Designing an antibody Fv against a DUF2314 domain-containing protein

This site asks a binder to cover greasy side chains while also satisfying the charged and polar groups scattered among them. The target is a DUF2314 domain-containing protein from the Bacillus cereus group, possibly just one domain of it, and the surface in question combines strands bearing aromatic and basic residues with loops rich in acids. All structures and effects here come from a prediction model, and real binding may differ.

Target sequence: MYTLVDGLMQNKLHPETFEIPTKEELSSLRNGKIVKLGFEEEGKLTERMWVSIVEVGSDRSEFKGVLDNIPAQLDTVKYQDVIEFEAKNILAIFED

Starting Fv: VH: EVQLQQSGADLVKPGASVKLSCTASGFTFINSFIHWVKQRPEQGLEWIGRIWIIKGKIKYDPKFQGKATITTDTSSNTAYLQLSSLTSEDTAVYYCASELDTLPPVLEYWGQGTSVTVSS VL: DIQMTQSPASLSASVGETVTITCRASGNIGFDLAWYQQKQGKSPQLLVYSKSSLADGVPSRFSGSGSGTQYSLKINSLQPEDFGSYYCQHSKRSPYTFGGGTKLEIK

The predicted pose of the binder on its target:
Amino acid sequence: MYTLVDGLMQNKLHPETFEIPTKEELSSLRNGKIVKLGFEEEGKLTERMWVSIVEVGSDRSEFKGVLDNIPAQLDTVKYQDVIEFEAKNILAIFED
Amino acid sequence: EVQLQQSGADLVKPGASVKLSCTASGFTFINSFIHWVKQRPEQGLEWIGRIWIIKGKIKYDPKFQGKATITTDTSSNTAYLQLSSLTSEDTAVYYCASELDTLPPVLEYWGQGTSVTVSS
Amino acid sequence: DIQMTQSPASLSASVGETVTITCRASGNIGFDLAWYQQKQGKSPQLLVYSKSSLADGVPSRFSGSGSGTQYSLKINSLQPEDFGSYYCQHSKRSPYTFGGGTKLEIK
């Protein structure tokens, strides 16, 4: 099964090399925004993939989105799957 | 191995249009962004625009709105740049470059460039 | 739109010297800064991404640094193959503009 990278923890461990969105940037998220998540499966390379937000939780701590990439190696997640994630999992926000 | 193979040099008349191609291999084309970059003789690099292949989302530098049109054919892993209403200012080498999903958004791989010469 | 001001426009140096090229952004770009090398008659090649991370195969004599709006590329102990043009580019938001370039020539 896949897991999602904890970007907040990675930024705390590697602040000079692992960038995450600011609290201000995260506060702008709404349905239709696109975010990057890190997907991991045991024994495989992490894939950073784009997810389109379709639901923002009432306190902006939880999200649902649709996967907008075709995984290269991962086999427990596929294009168009609904992905549940938290703000800490967001590695980047797509700038259209 | 990643490759972006660009179409050959073009000599065109003012007022005409040209369509340049960029064919990708060695990576998952549909997940990528393809960027186009202009370099006039003895000049620096100018970003023209990019397309996110899977979503079909395109952005242009405002300077190229109406001049440049980016399209793709996913069945052939090919991106195109069309330049319209050509003038001498369009004489340049045009590069395609790929932004892959494995690195932050950077132009990781570049095509060899296509020279366009607009003779007046 | 974010503008990149790159300096110097040209630089002459000898093999073995250390040089620094700078870029200044007109707005905060954080980690979203890359450096490219273009040798005469060739396509650009990625050198540095995320302001300071070296692309694969790039020698450790290259280093990138900076934050906010001020960024530098440093080349220690110049080699003959390092002569050419260098460009910064931001990727914070469209348009993803380049710096004006620095031509590094042999003295």

Numbering runs sequentially along each chain and follows no antibody scheme. Binder residues are marked heavy or light, and unmarked residues belong to the target. Each variant is made from, and compared with, the best design so far, called the reference.

The first variant combines N to W at heavy position 31 with F to N at light position 31. Heavy N31, in CDR-H1, lies against N69 and I70 and hydrogen bonds to N69 and the I70 backbone. Light F31, in CDR-L1, covers E16, T17 and E19. The pair is predicted to be deleterious and is dropped. The model cannot place this variant reliably, so its contacts are unknown. Losing the heavy asparagine's hydrogen bonds is a plausible cause, but the light replacement may contribute.

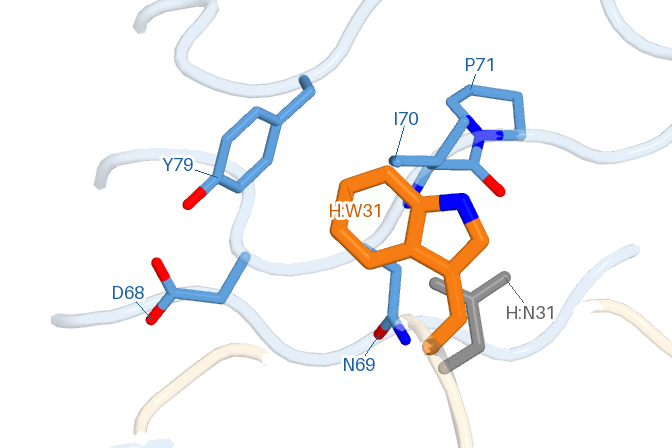
Heavy N to W at position 31, laid onto the earlier pose near N69 and I70, with the old side chain gray, the new one orange and target residues blue. Only one of the repeated predictions is pictured each time, with dashes for its possible hydrogen bonds; the text follows the consensus of the predictions, so the two can differ.

Next comes L to I at heavy position 103, in CDR-H3, where the leucine only grazes K36. The replacement is predicted to be neutral, and leucine stays. Isoleucine grazes K36 too, and so light a contact probably cannot distinguish the two isomers.

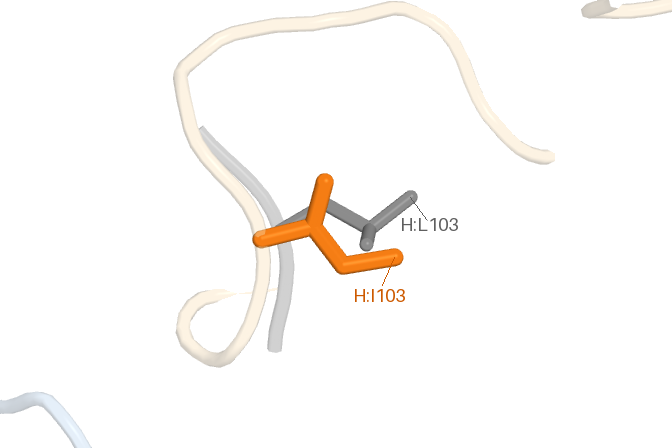
Heavy L to I at position 103, with no target residue close enough to draw.

In CDR-H2, heavy R50 rests against F94, and a variant tests R to N at this position. It is less likely to bind, by the model, so the arginine is retained. No dependable pose emerges. Asparagine may be too short to reach the ring, and it also gives up a positive charge near the acidic E95 and D96.

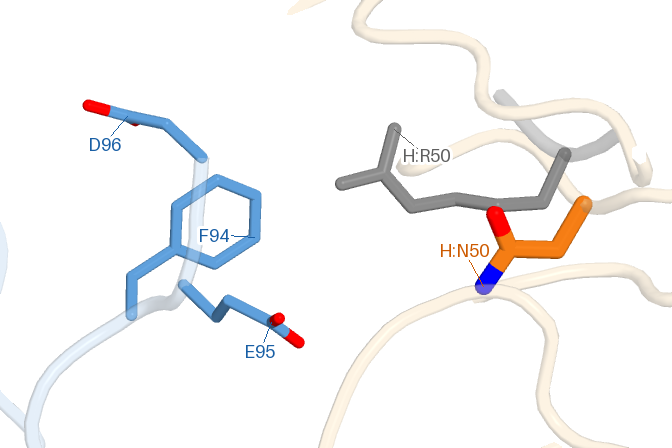
Heavy R to N at position 50, with F94, E95 and D96.

Another variant makes F to D at light position 31, removing the ring that covers E16, T17 and E19. This is expected neither to help nor to hurt, and the reference stands. The aspartate loses those contacts and sits near the like charge of E19. That this costs nothing apparent suggests the phenylalanine contributes little.

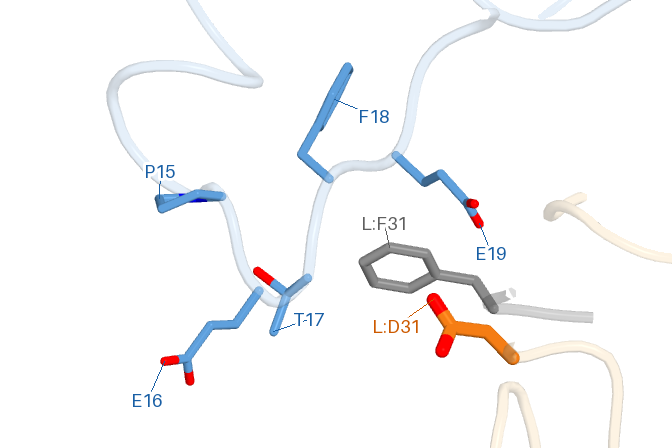
Light F to D at position 31, beside the target stretch from P15 to E19.

N to Y at heavy position 31 is then paired with D to Q at light position 32. The heavy asparagine hydrogen bonds to N69 and the I70 backbone, while the light aspartate lies close to the similarly charged E19. The result is expected to be a much weaker binder and is discarded. Its placement is too uncertain to read contacts from. Both variants with an aromatic at heavy 31 fare poorly, which casts suspicion on that position, though neither tests it alone.

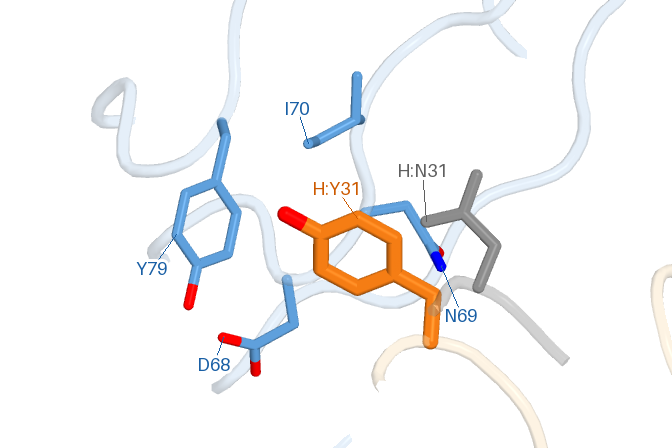
Heavy N to Y at position 31, with D68, N69, I70 and Y79.

Heavy F33, in CDR-H1, touches both W50 and F94. With F to L at heavy position 33, the design is about as likely to bind as before, by the model, and the reference is unchanged. Leucine keeps the F94 contact and lets go of W50, so an aromatic ring seems unnecessary here.

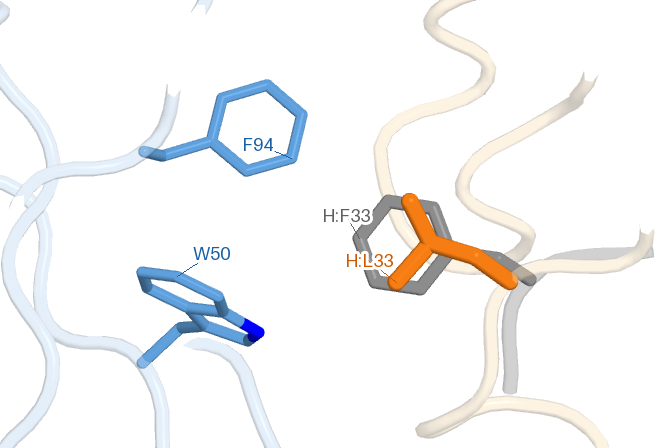
Heavy F to L at position 33, with W50 and F94.

The phenylalanine over E16, T17 and E19 is changed again, with F to I at light position 31. This is predicted to be beneficial, and the variant becomes the reference. Isoleucine lies against T17 and E19, and light K51 in CDR-L2 gains a salt bridge with E16. A compact nonpolar side chain may leave room for that lysine while preserving contacts that aspartate could not.

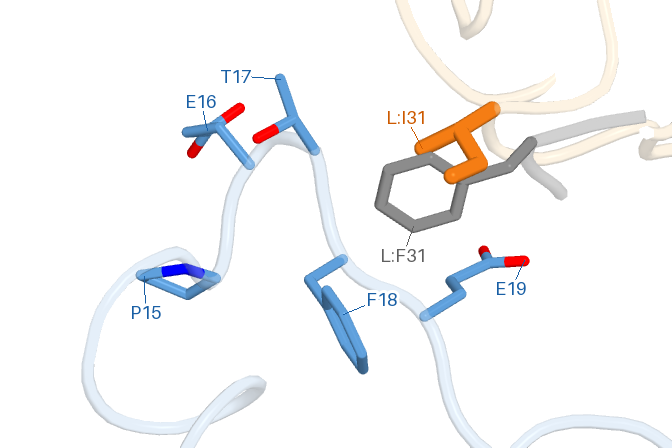
Light F to I at position 31, beside the target stretch from P15 to E19.

In this reference, heavy I54 of CDR-H2 leans on Y79. The replacement I to N at heavy position 54 is expected to help and is carried forward. Asparagine hydrogen bonds to Y79 and the D68 backbone, polar groups that isoleucine cannot satisfy. Further away, light K51 gains a hydrogen bond to the E16 backbone, and light Y96 and the backbone of light S94 bond to E95. The Fv may therefore be settling better as a whole.

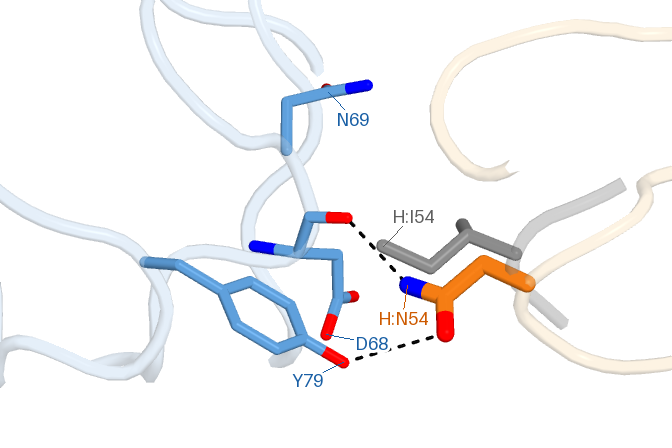
Heavy I to N at position 54, with D68, N69 and Y79.

The following variant joins T to I at heavy position 102 with S to R at light position 94. The threonine has no consistent partner, and the serine, in CDR-L3, bonds to E95 through its own backbone. The model makes this variant less likely to bind, and neither replacement is kept. Heavy I102 brushes K36 and R48, and its neighbors gain contacts with those residues. Light R94 bonds to the E95 backbone and touches D96. However, heavy W52 loses its contact with D68, and hydrogen bonds disappear between heavy K59 and D96 and between light Y96 and E95. The bulky arginine may disturb this region, although its effect is not isolated.

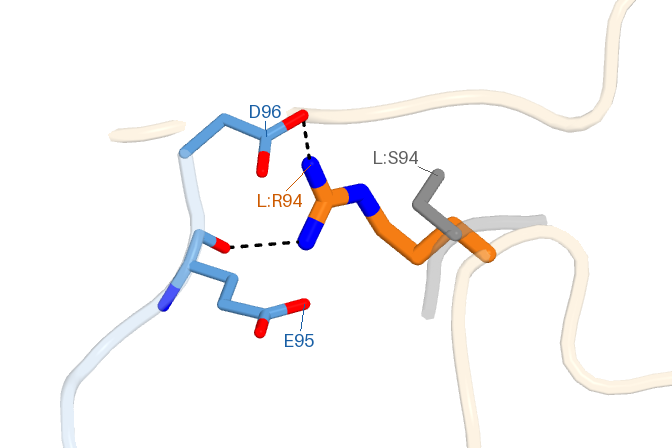
Light S to R at position 94, with E95 and D96.

N to I at heavy position 54 is tried together with S to N at light position 52. The heavy asparagine bonds to Y79 and the D68 backbone, whereas the light serine scarcely reaches T17. The combination is predicted to be strongly deleterious and is set aside. Heavy I54 touches D68 and Y79 without hydrogen bonding, and light N52 remains marginal. Heavy L103 gains contact with K36, but the light-chain bonds that arrived with heavy N54 vanish. The reversal probably explains much of the loss, since position 54 has been tested alone, but the light replacement may add to it.

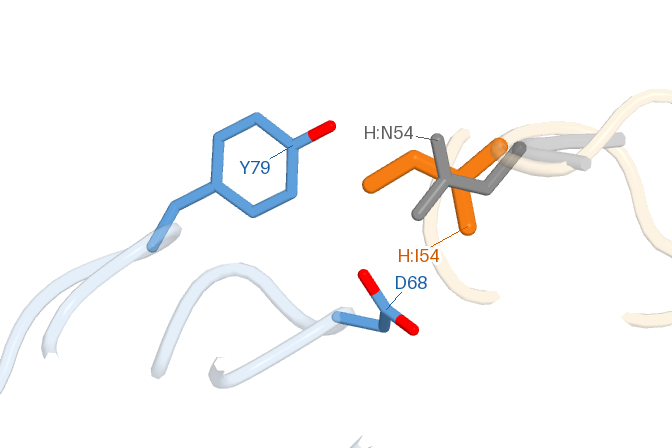
Heavy N to I at position 54, with D68 and Y79.

Two light-chain replacements follow, I to L at position 31 and R to S at position 93. The isoleucine contacts T17 and E19, and the arginine is at the fringe of E95. A weaker binder is expected, so the reference holds. Light L31 adds contact with F18 and a backbone hydrogen bond to E19, light S93 stays at the fringe, and the heavy D101 backbone bonds to K36. These contacts do not explain the outcome.

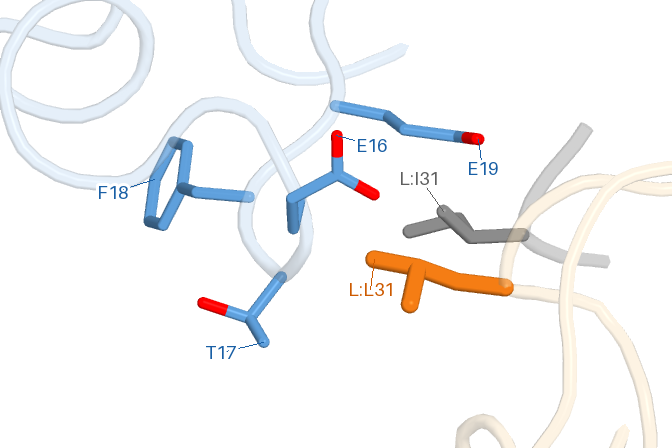
Light I to L at position 31, with E16, T17, F18 and E19.

On the heavy chain, T to I at position 28 is combined with D to S at position 101. The threonine touches I70, and the aspartate only just reaches R48. This variant is more likely to bind, by the model, and takes over as the reference. Heavy I28 spans I70 and A72, while heavy S101 skims K36, R48 and N69. Wider nonpolar contact is a reasonable explanation, as is removing an acid that started out near E47, and the two cannot be separated.

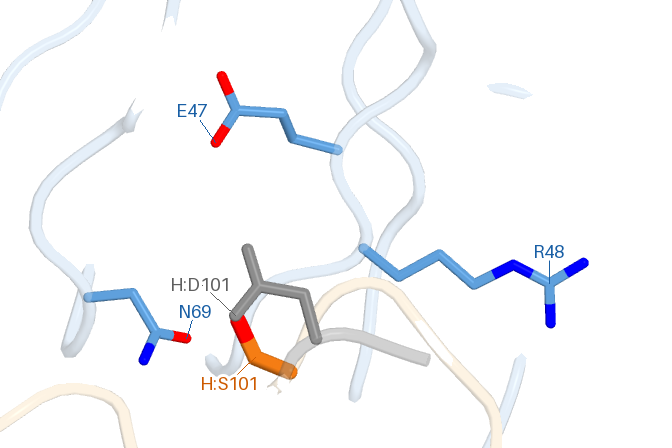
Heavy D to S at position 101, with E47, R48 and N69.

F to L at heavy position 33 returns, now with D to H at light position 32. The phenylalanine contacts W50 and F94, and the aspartate still faces the like charge of E19. The pair is expected to give a stronger binder, and both replacements are adopted. Heavy L33 again keeps only F94, while light H32 rests against E19 and hydrogen bonds to it. Heavy K57 also gains contact with I34, the heavy S101 backbone bonds to K36, and the light S94 side chain bonds to E95. Because the leucine alone was neutral in an earlier background, trading repulsion for a hydrogen bond at light 32 is the likelier cause.

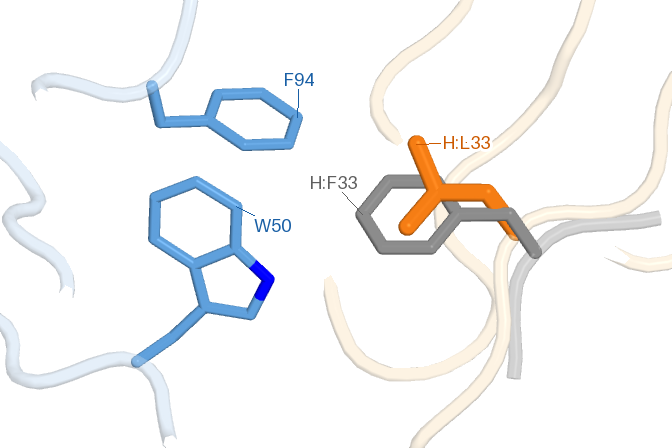
Heavy F to L at position 33, with W50 and F94.

A further variant carries N to P at heavy position 31 and S to A at light position 94. The asparagine holds N69 and the I70 backbone, and the serine bonds to E95 through both backbone and side chain. The change is expected to hurt greatly and is not kept. Heavy P31 makes no lasting contact, heavy I28 leaves I70 and A72, and heavy N54 loses its bond to D68. Light A94 retains only the backbone bond. Proline cannot donate hydrogen bonds and may reshape CDR-H1, which would fit the losses around it, though the missing serine hydroxyl may matter too.

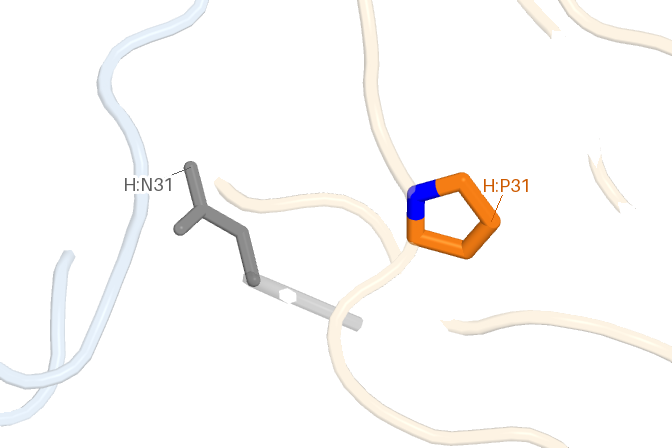
Heavy N to P at position 31, with the old binder laid onto the new pose and no target residue close enough to draw.

In CDR-H3, S to D at heavy position 101 accompanies T to L at heavy position 102. The serine now bonds to K36 through its backbone and also to the R48 backbone, while the threonine grazes R48. These replacements are predicted to be beneficial and enter the reference. The restored aspartate lies along R48, forming a salt bridge and backbone hydrogen bonds. Heavy L102 remains peripheral, but heavy L103 now nestles against K36, R48 and L91. Light H32 loses its close packing with E19 but keeps the hydrogen bond. Aspartate made no such bridge earlier, so the leucine or other accumulated replacements may position the loop for it.

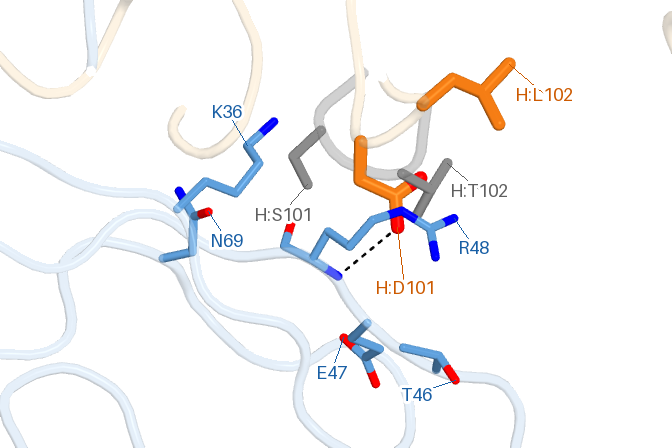
Heavy S to D at position 101 and T to L at position 102, with K36, T46, E47, R48 and N69.

That variant is the best overall, with a confidently modelled interface, and is expected to be a much stronger binder than the start. It differs from the start by heavy I28, L33, N54 and L102 and light I31 and H32.

Final Fv: VH: EVQLQQSGADLVKPGASVKLSCTASGFIFINSLIHWVKQRPEQGLEWIGRIWINKGKIKYDPKFQGKATITTDTSSNTAYLQLSSLTSEDTAVYYCASELDLLPPVLEYWGQGTSVTVSS VL: DIQMTQSPASLSASVGETVTITCRASGNIGIHLAWYQQKQGKSPQLLVYSKSSLADGVPSRFSGSGSGTQYSLKINSLQPEDFGSYYCQHSKRSPYTFGGGTKLEIK

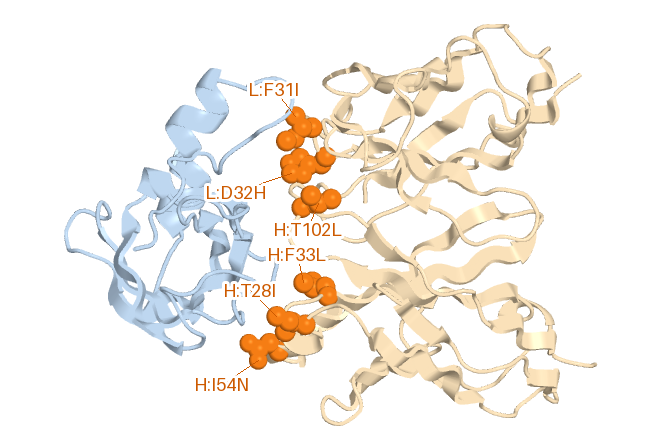
The final complex, with the target pale blue, the binder pale orange and side chains that differ from the start as orange spheres.

For this target, the predictions favor small hydrogen-bonding side chains along the loop around N69, with nonpolar cover beside them. Asparagine at heavy 54, meeting D68 and Y79, has the most direct support. Every variant lacking asparagine at heavy 31 is predicted to be worse, although each carries a second replacement. Heavy I28 and I30 cover I70. Around W50 and F94, the modelled interface rests on heavy W52, which was never varied, and on heavy R50, while heavy 33 accepts leucine or phenylalanine.

The acidic residues are best met, by the model, with positive charges or hydrogen bond donors: heavy K55 at D68, heavy K57 and K59 at D96, light K51 at E16, light H32 at E19, and light S94 and Y96 at E95. Isoleucine is the favored side chain at light 31. An acid at heavy 101 appears useful when it can reach R48, with heavy L103 providing nonpolar contact nearby. The predictions argue against shortening heavy R50 to asparagine or returning heavy 54 to isoleucine and, less certainly, against aromatics or proline at heavy 31, replacing light S94, or leaving an acid at light 32.